A nanobody against a DUF1934 protein from Bhargavaea

The site on this target, a DUF1934 domain-containing protein from Bhargavaea, mixes two kinds of chemistry. Its strands expose aromatic and aliphatic side chains, while acidic, basic and amide groups lie among them and in the adjoining loops. A binder has to cover the greasy surface while leaving the polar groups with partners or with access to water. Every structure and binding effect described here is inferred by computation, and none has been observed in an experiment.

The target sequence, which may be one domain of the protein, is: MNGGIQMNIPEEGRAVSIRLVTTVRQPGEKPFRNFIRAEGQLIEKAGKTYLSFKETADGQEIRTMVRLGHEEGLIMRNGDVSMRLPLVPGERREGRYGNGSMDLPLTVKTDSVRYEPGSQGRFAAAYDLLSGSETVGTYDVEFIYSEGKA

The starting binder, a nanobody (VHH) of 124 residues, is: QVQLVESGGGLVQAGDSLRVSCAGSGFDMSMYSTGWFRQAPGKEREFVASIPLGGLIIYADSVRGRFTISRDNAESMMYLQMNSLKPEDTAVYYCAAGSPLIRRIGNVESWDYWGQGTQVTVSS

The two are predicted to dock like this:
């Protein structure tokens, strides 16, 4: 079983339009920015809020699920490769990146998370990804969602 | 053991489209960062596009919106669809592979494996 999620989340979420802005910074490089637009669901279950959406990259389907929290979060992505990133400010947490035959542990050093709920909401996080003691990159992610779009 | 072989280059006119391909062998492509660089005559090799961590696609600003990188991990193939080609896109295009957690994506020295390149020539 690959990846990080073993949840049976109900399909009764609220439909949302999503913008994901990712900035990747690496020493000696200009920052790289990526922009994704998607349609998905805002789901509330057991006192927790999730954002769920799919994206297609040239015939490959990736499902992203984000647990939105004021003091922490979790990013999960599932496709040919699975990724699980716990976002806990002030802590170094173990993340995962792999496909079931090979898994690479990551360290996630989270600087901040920020969650602004609402019919137009936002979840942002800033974190470093490390492999062993070496920084792979510094990431800023911003998930912006709006209810009522189809 | 890792081998990369490009194909699909050629001579086209400005405004045309062209797809170049990269066949990989000797590794599980899904567990590597893969990408495209290009080198015009008399210039340094420059970053074009990559699929690093978790399928997050990154493009150089000069090709964003015109080029599309894709990867078929089951067939060990990577592609670069190049639309709206300009004479300044003329270059040898190289595919590259490196650590799944590549640290300096735009730096040629960060990539461990390279193909031999395929020539793309765009006439005005």
């Amino acid at each position: 079983m690959n990846g990080g999620i073993q949840m049976n989340i109900p399909e009764e979420g609220r439909a949302v339009s999503i913008r994901l802005v990712t900035t990747v910074r690496q020493p000696g490089e200009k920052p790289f920015r990526n922009f994704i637009r998607a349609e998905g669901q805002l789901i509330e279950k057991a006192g927790k809020t999730y954002l769920s959406f799919k994206e297609t990259a040239d015939g490959q389907e990736i499902r992203t699920m984000v647990r939105l929290g004021h003091e922490e979060g979790l990013i999960m992505r599932n496709g040919d490769v699975s990724m699980r990133l716990p976002l806990v400010p002030g802590e170094r947490r173990e993340g995962r990146y792999g496909n079931g035959s090979m898994d690479l542990p990551l360290t996630v050093k989270t600087d901040s998370v920020r969650y602004e709920p609402g019919s137009q909401g936002r979840f942002a996080a800033a974190y470093d990804l490390l492999s062993g003691s070496e920084t792979v990159g510094t990431y800023d992610v911003e998930f912006i969602y709006s209810e009522g779009k189809a | 053991q890792v081998q990369l072989v490009e194909s699909g280059g050629g001579l086209v006119q400005a405004g045309d489209s062209l797809r170049v391909s990269c066949a990989g062998s000797g590794f599980d492509m899904s567990m590597y960062s893969t990408g495209w660089f290009r080198q015009a005559p008399g210039k340094e090799r420059e970053f074009v596009a990559s699929i690093p961590l978790g399928g997050l696609i990154i493009y150089a600003d000069s090709v964003r919106g015109r080029f599309t990188i894709s990867r078929d991990n089951a067939e060990s193939m990577m592609y670069l669809q190049m639309n709206s080609l300009k004479p300044e896109d003329t270059a040898v295009y190289y595919c590259a592979a490196g650590s799944p957690l590549i640290r300096r994506i735009g730096n040629v020295e960060s990539w461990d494996y390279w193909g031999q390149g395929t020539q793309v020539t765009v006439s005005s």

Residues are numbered sequentially along each chain, without an antibody numbering scheme. At the start, the binder's CDR1 lies against the target around Tyr97 and Asn99, and its CDR2 meets Phe32, Asn34, Met83 and Tyr97. CDR3 touches the target's Leu104, Leu106 and Val136 and makes backbone hydrogen bonds to Gln26 and Glu29. Every edit is made in the binder, and each variant is compared with its parent, the best design up to that point.

The first variant, G106Y in CDR3, outperforms the starting design in silico by a wide margin. The binder's Gly106 offers only a backbone hydrogen bond to the target's Glu29, whereas the tyrosine lies against Glu29, Lys30 and Phe32. The binder's Ile105 also gains contact with Phe32, while its Phe47 loses that contact and its Asn107 loses a backbone bond to Glu29. A broad ring can cover the carbon-rich stems of glutamate and lysine, which probably more than repays those losses. This variant becomes the parent.

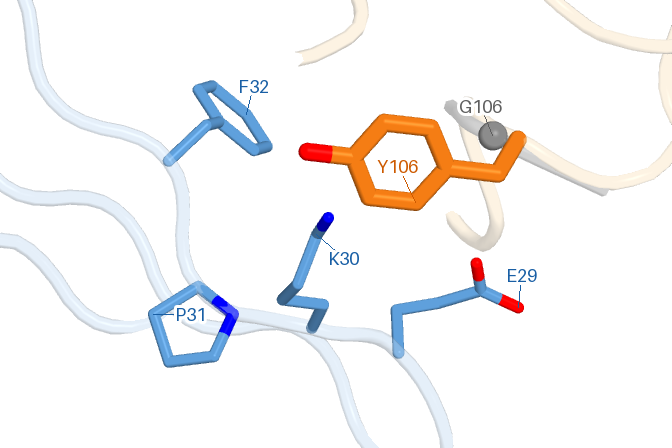
G106Y is shown with the target's Glu29, Lys30, Pro31 and Phe32, with the old side chain in gray, the new one in orange and target residues in blue. Each close-up shows one of several predicted models, with close polar atoms joined by dashes; the text follows the consensus of the predictions, so the two can differ.

L101F, also in CDR3, is predicted to bind far worse. The parent's Leu101 rests among the target's Leu104, Leu106 and Val136, but with phenylalanine the model finds no reliable placement for the binder. The side chain is still hydrophobic, so its larger, flatter shape may be awkward in this particular parent, though there are no new contacts to confirm that. Leucine stays.

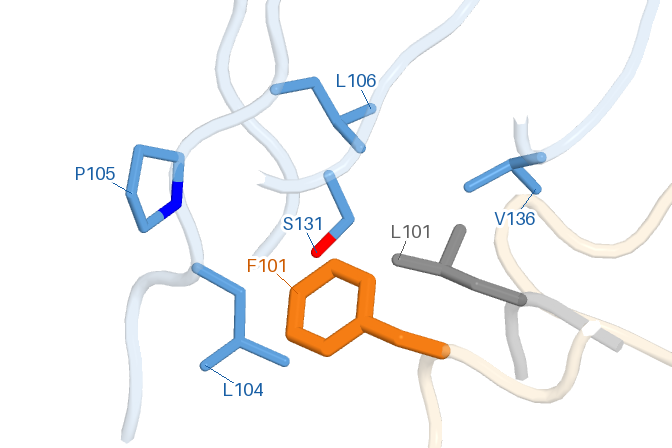
L101F is shown with the target's Leu104, Pro105, Leu106, Ser131 and Val136.

With I58L in CDR2, the binder is much less likely to bind, by the model. Its Ile58 sits against the target's Phe32, and the leucine variant cannot be docked with confidence. The two residues are isomers, but isoleucine branches next to the backbone and suits strand conformations especially well. Shape may therefore matter here, and the edit is dropped.

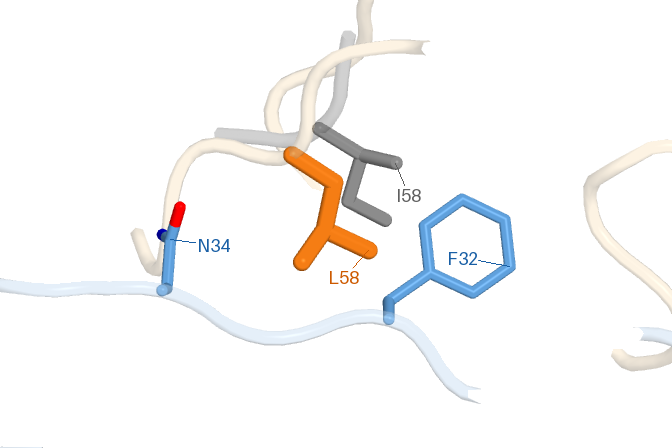
I58L is shown with the target's Phe32 and Asn34.

I58N, at the same position, is also far inferior by the score. Again the model cannot settle on a binding arrangement. Asparagine gives up the early branch and puts a polar amide where hydrocarbon meets the target's Phe32. Since leucine also fares badly, polarity is unlikely to be the whole explanation. The parent keeps Ile58.

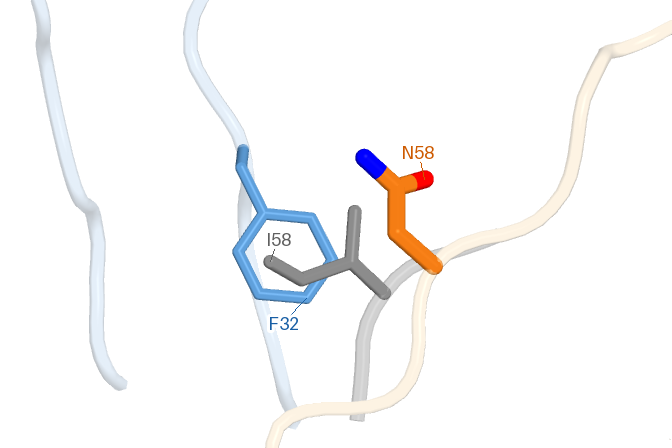
I58N is shown with the target's Phe32.

The CDR3 edit I102L underperforms severely in silico. The binder's Ile102 bonds to the target's Gln26 through its backbone, which leucine could do in principle, yet the variant's placement is uncertain. The contacts do not explain the loss, although an effect on the shape of the loop is possible. The edit is discarded.

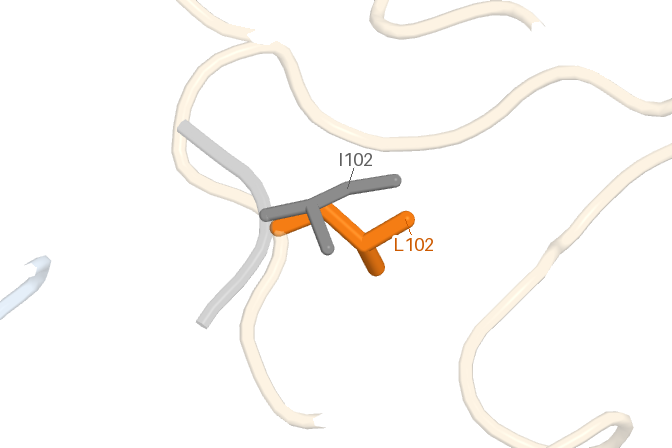
I102L is shown alone, with no target residue close enough to be drawn.

The next variant combines L56R in CDR2 with N107S in CDR3 and is predicted to bind much worse. In the parent, Leu56 touches the target's Thr22 and Asn34, and Asn107 only grazes Glu29. The variant docks differently, with Arg56 forming a salt bridge to the target's Asp80 and hydrogen bonds to Gly59 and Gln60, while Ser107 has no lasting partner. New polar contacts need not be an improvement when the whole binder has shifted. Neither edit can be blamed alone, and neither is kept.

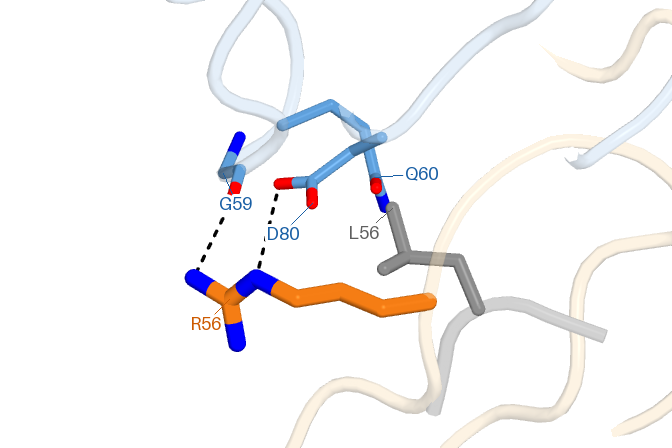
L56R is shown with the target's Gly59, Gln60 and Asp80, with the old binder laid onto the new pose.

D28N in CDR1, together with P100F in CDR3, leaves the binder far less likely to bind, by the model. The parent's Asp28 hydrogen-bonds to the target's Asn99, and its Pro100 rests against Tyr97 and Leu104. The variant yields no trustworthy complex. One edit removes a charge and the other replaces a backbone-restraining ring with a bulky side chain, so either could be responsible. Both are set aside.

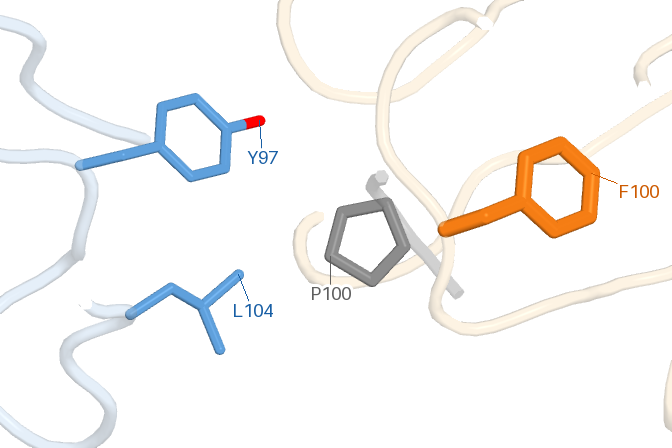
P100F is shown with the target's Tyr97 and Leu104, with the variant laid onto the earlier design's pose.

P52F, in CDR2, is far superior by the score. The binder's Pro52 makes no consistent contact with the target, while phenylalanine reaches the target's Phe32. The likely benefit is that a previously idle position now covers exposed aromatic surface with a ring of its own. The new parent carries both G106Y and P52F.

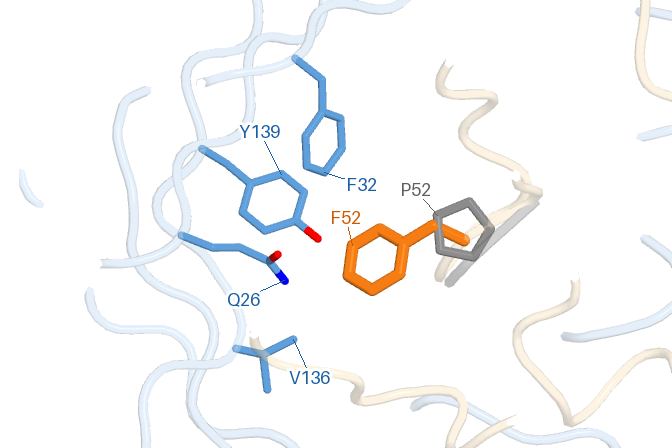
P52F is shown with the target's Gln26, Phe32, Val136 and Tyr139.

On this parent, I102V is predicted to bind worse. Valine preserves the backbone hydrogen bond to the target's Gln26, and the binder's Pro100 even gains contact with Tyr97, so the contacts do not account for the decline. With both leucine and valine falling short, isoleucine's combination of size and branching may help support CDR3. Ile102 is retained.

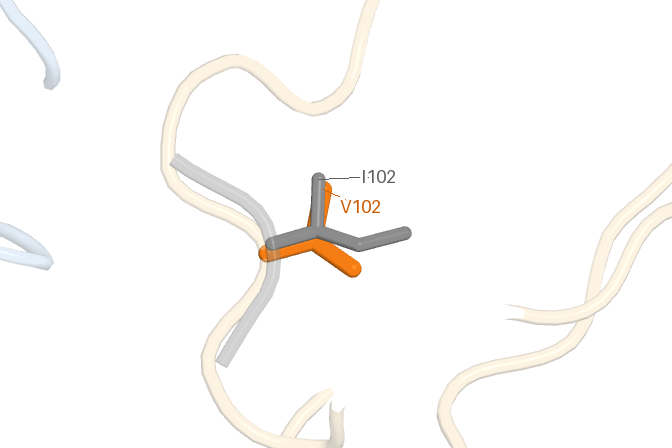
I102V is shown alone, with no target residue close enough to be drawn.

I58L, now tried in the presence of Phe52, underperforms the parent in silico. This time leucine can be seen touching the target's Phe32, as isoleucine does. The binder also gains a contact from Ile51 to the target's Asp58 and a backbone bond from Tyr106 to Glu29. These gains leave the loss unexplained, but the result agrees with a preference for isoleucine's shape, and the parent is unchanged.

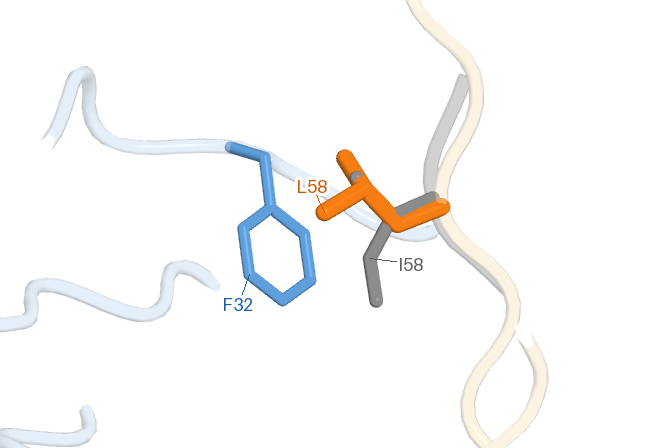
I58L is shown with the target's Phe32.

Y106T makes the binder much less likely to bind, by the model. Threonine hydrogen-bonds to the target's Glu29 and still touches Phe32, but it lacks tyrosine's contact with Lys30. Elsewhere, the binder's Phe52 comes away from Phe32, and its Arg104 loses its salt bridge and packing with Glu29. Tyrosine thus appears both to cover the target's loop and to help position other binder residues, and it stays.

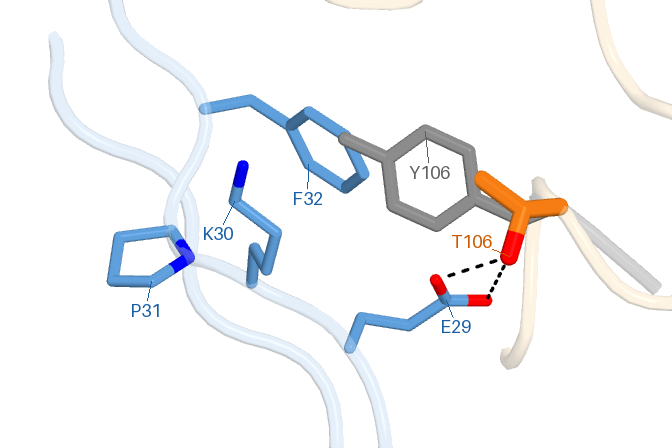
Y106T is shown with the target's Glu29, Lys30, Pro31 and Phe32.

Pairing I102V with Y106G gives a variant that is far inferior by the score. Val102 keeps the backbone bond to the target's Gln26, while Gly106 trades the ring's contacts for a backbone bond to Glu29. The binder's Phe47 replaces its Phe52 against the target's Phe32, and its Ile51 and Ile105 gain contact with the target's Asp58 and Gln26, respectively. Because I102V alone costs less, removing the tyrosine probably adds substantially to the loss. Neither edit goes forward.

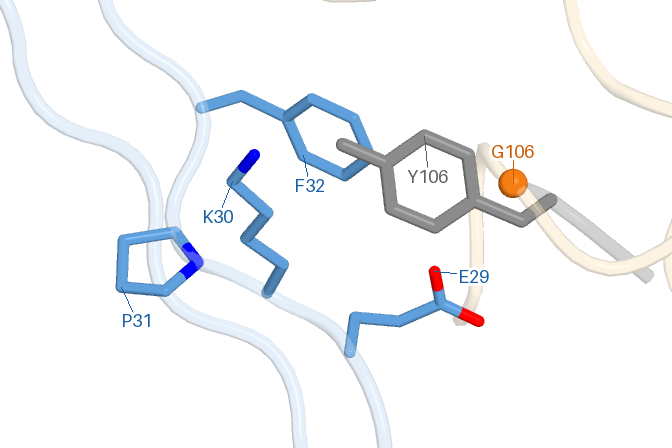
Y106G is shown with the target's Glu29, Lys30, Pro31 and Phe32.

S30H in CDR1, combined with Y106H, is predicted to bind far worse. The binder's Ser30 only brushes the target, whereas His30 settles against Asp80 and Val81. His106 touches and hydrogen-bonds to the target's Glu29 but lacks tyrosine's contacts with Lys30 and Phe32. The binder's Arg104 again loses its hold on Glu29, while its Pro100 gains contact with Tyr97. The resemblance to Y106T points toward position 106, but the two effects cannot be separated, and both edits are dropped.

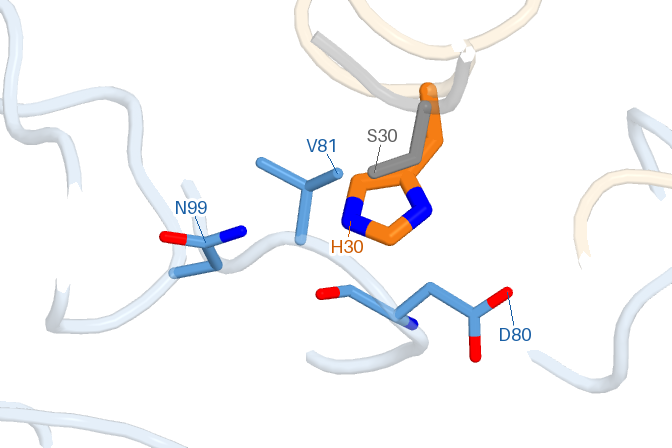
S30H is shown with the target's Asp80, Val81 and Asn99.

I57K in CDR2, together with L101F, outperforms the parent in silico. The binder's Ile57 makes a backbone bond to the target's Asn34, and Lys57 instead forms a salt bridge with the target's Asp58. Phe101 keeps leucine's contacts with the target's Leu104, Leu106 and Val136 and extends to Tyr97 and Ser131. The binder's Phe52 now reaches Val136 too, while its Pro100 loses contact with Leu104.

Charge pairing and fuller hydrophobic coverage are both plausible benefits, but neither edit is isolated here. L101F alone fares very badly in the earlier parent, which lacks Phe52 and Lys57, so its effect may depend on those surroundings. Both edits pass into the new parent.

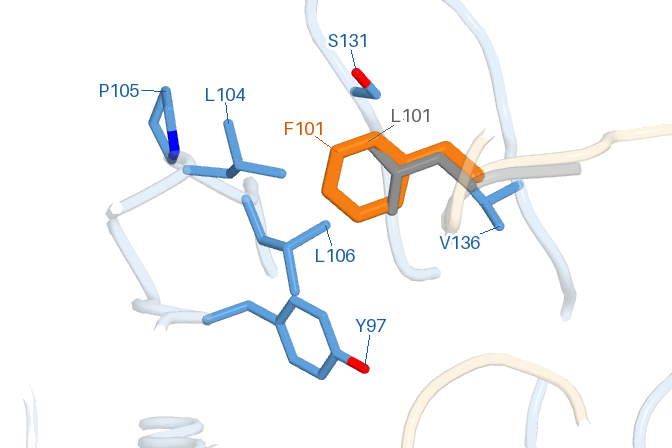
L101F is shown with the target's Tyr97, Leu104, Pro105, Leu106, Ser131 and Val136.

R103H, in CDR3, is about level with the parent by the score. The binder's Arg103 lies against the target's Glu134 and Thr135 and forms a salt bridge with Glu134. Histidine makes only glancing contact with these residues and with Gln26 and Val136. The bridge seems to contribute little, as is common for ion pairs that compete with water. With nothing gained, arginine stays.

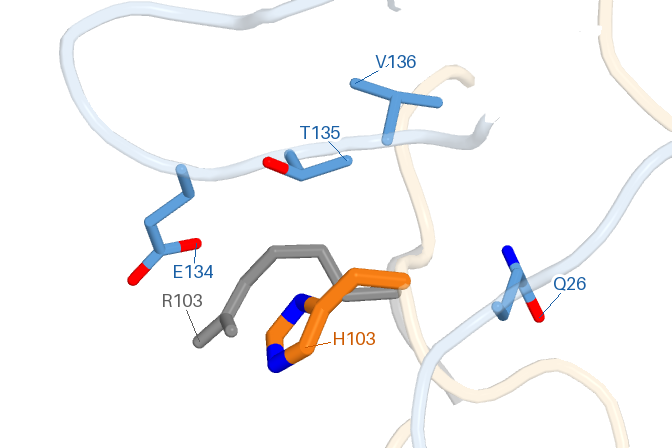
R103H is shown with the target's Gln26, Glu134, Thr135 and Val136.

With I105N in CDR3, the binder is less likely to bind, by the model. Its Ile105 touches the target's Phe32 and makes a backbone bond to Gln26. Asparagine hydrogen-bonds to Gln26 and, through its backbone, to Glu29, but leaves Phe32. The binder's Tyr106 gains a backbone bond to Glu29 while losing its contacts with Lys30, and its Arg104 loses the salt bridge to Glu29. The new hydrogen bonds apparently do not repay the lost packing and ion pair, so the edit is not kept.

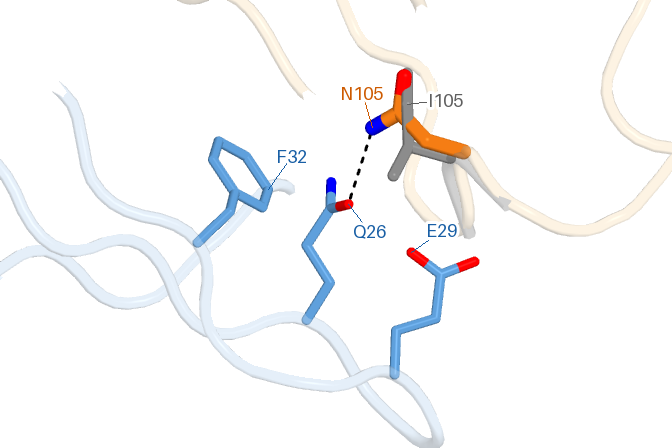
I105N is shown with the target's Gln26, Glu29 and Phe32.

The best design overall carries P52F, I57K, L101F and G106Y. It is predicted to bind far better than the starting nanobody, and its interface is modelled with confidence.

Its sequence is: QVQLVESGGGLVQAGDSLRVSCAGSGFDMSMYSTGWFRQAPGKEREFVASIFLGGLKIYADSVRGRFTISRDNAESMMYLQMNSLKPEDTAVYYCAAGSPFIRRIYNVESWDYWGQGTQVTVSS

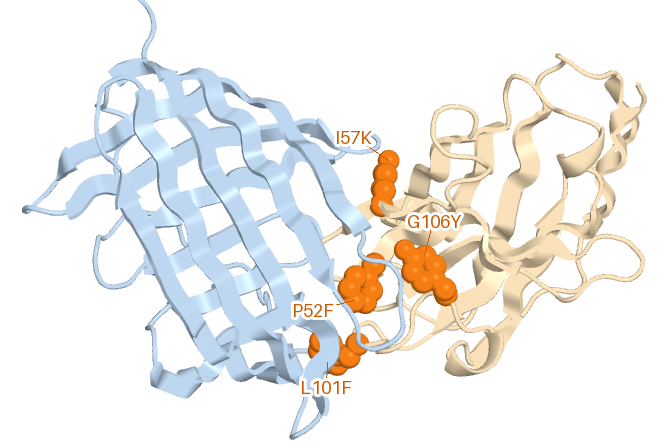
The whole final complex is shown with the target in pale blue, the binder in pale orange and the side chains that differ from the start as orange spheres.

The predictions favor a binder that surrounds the target's Phe32 with hydrophobic side chains: phenylalanine at 52, leucine at 56 and isoleucine at 58 and 105. They also favor tyrosine at binder position 106, lying along the target's Glu29 and Lys30, with Arg104 paired to Glu29. The binder's Met31, Leu53 and Phe101 cover the patch spanning the target's Tyr97, Leu104, Leu106 and Val136, although Phe101 is supported only in company with Phe52 and Lys57. That lysine pairs with the target's Asp58, while the binder's Arg103 can give up its bridge to Glu134 at little predicted cost.

The changes to avoid, by the same predictions, are smaller residues at binder position 106, an amide at 58 or 105, and even conservative replacements for isoleucine at 58 and 102. Across these variants, the model tends to favor well-fitted nonpolar coverage over extra hydrogen bonds gained at its expense.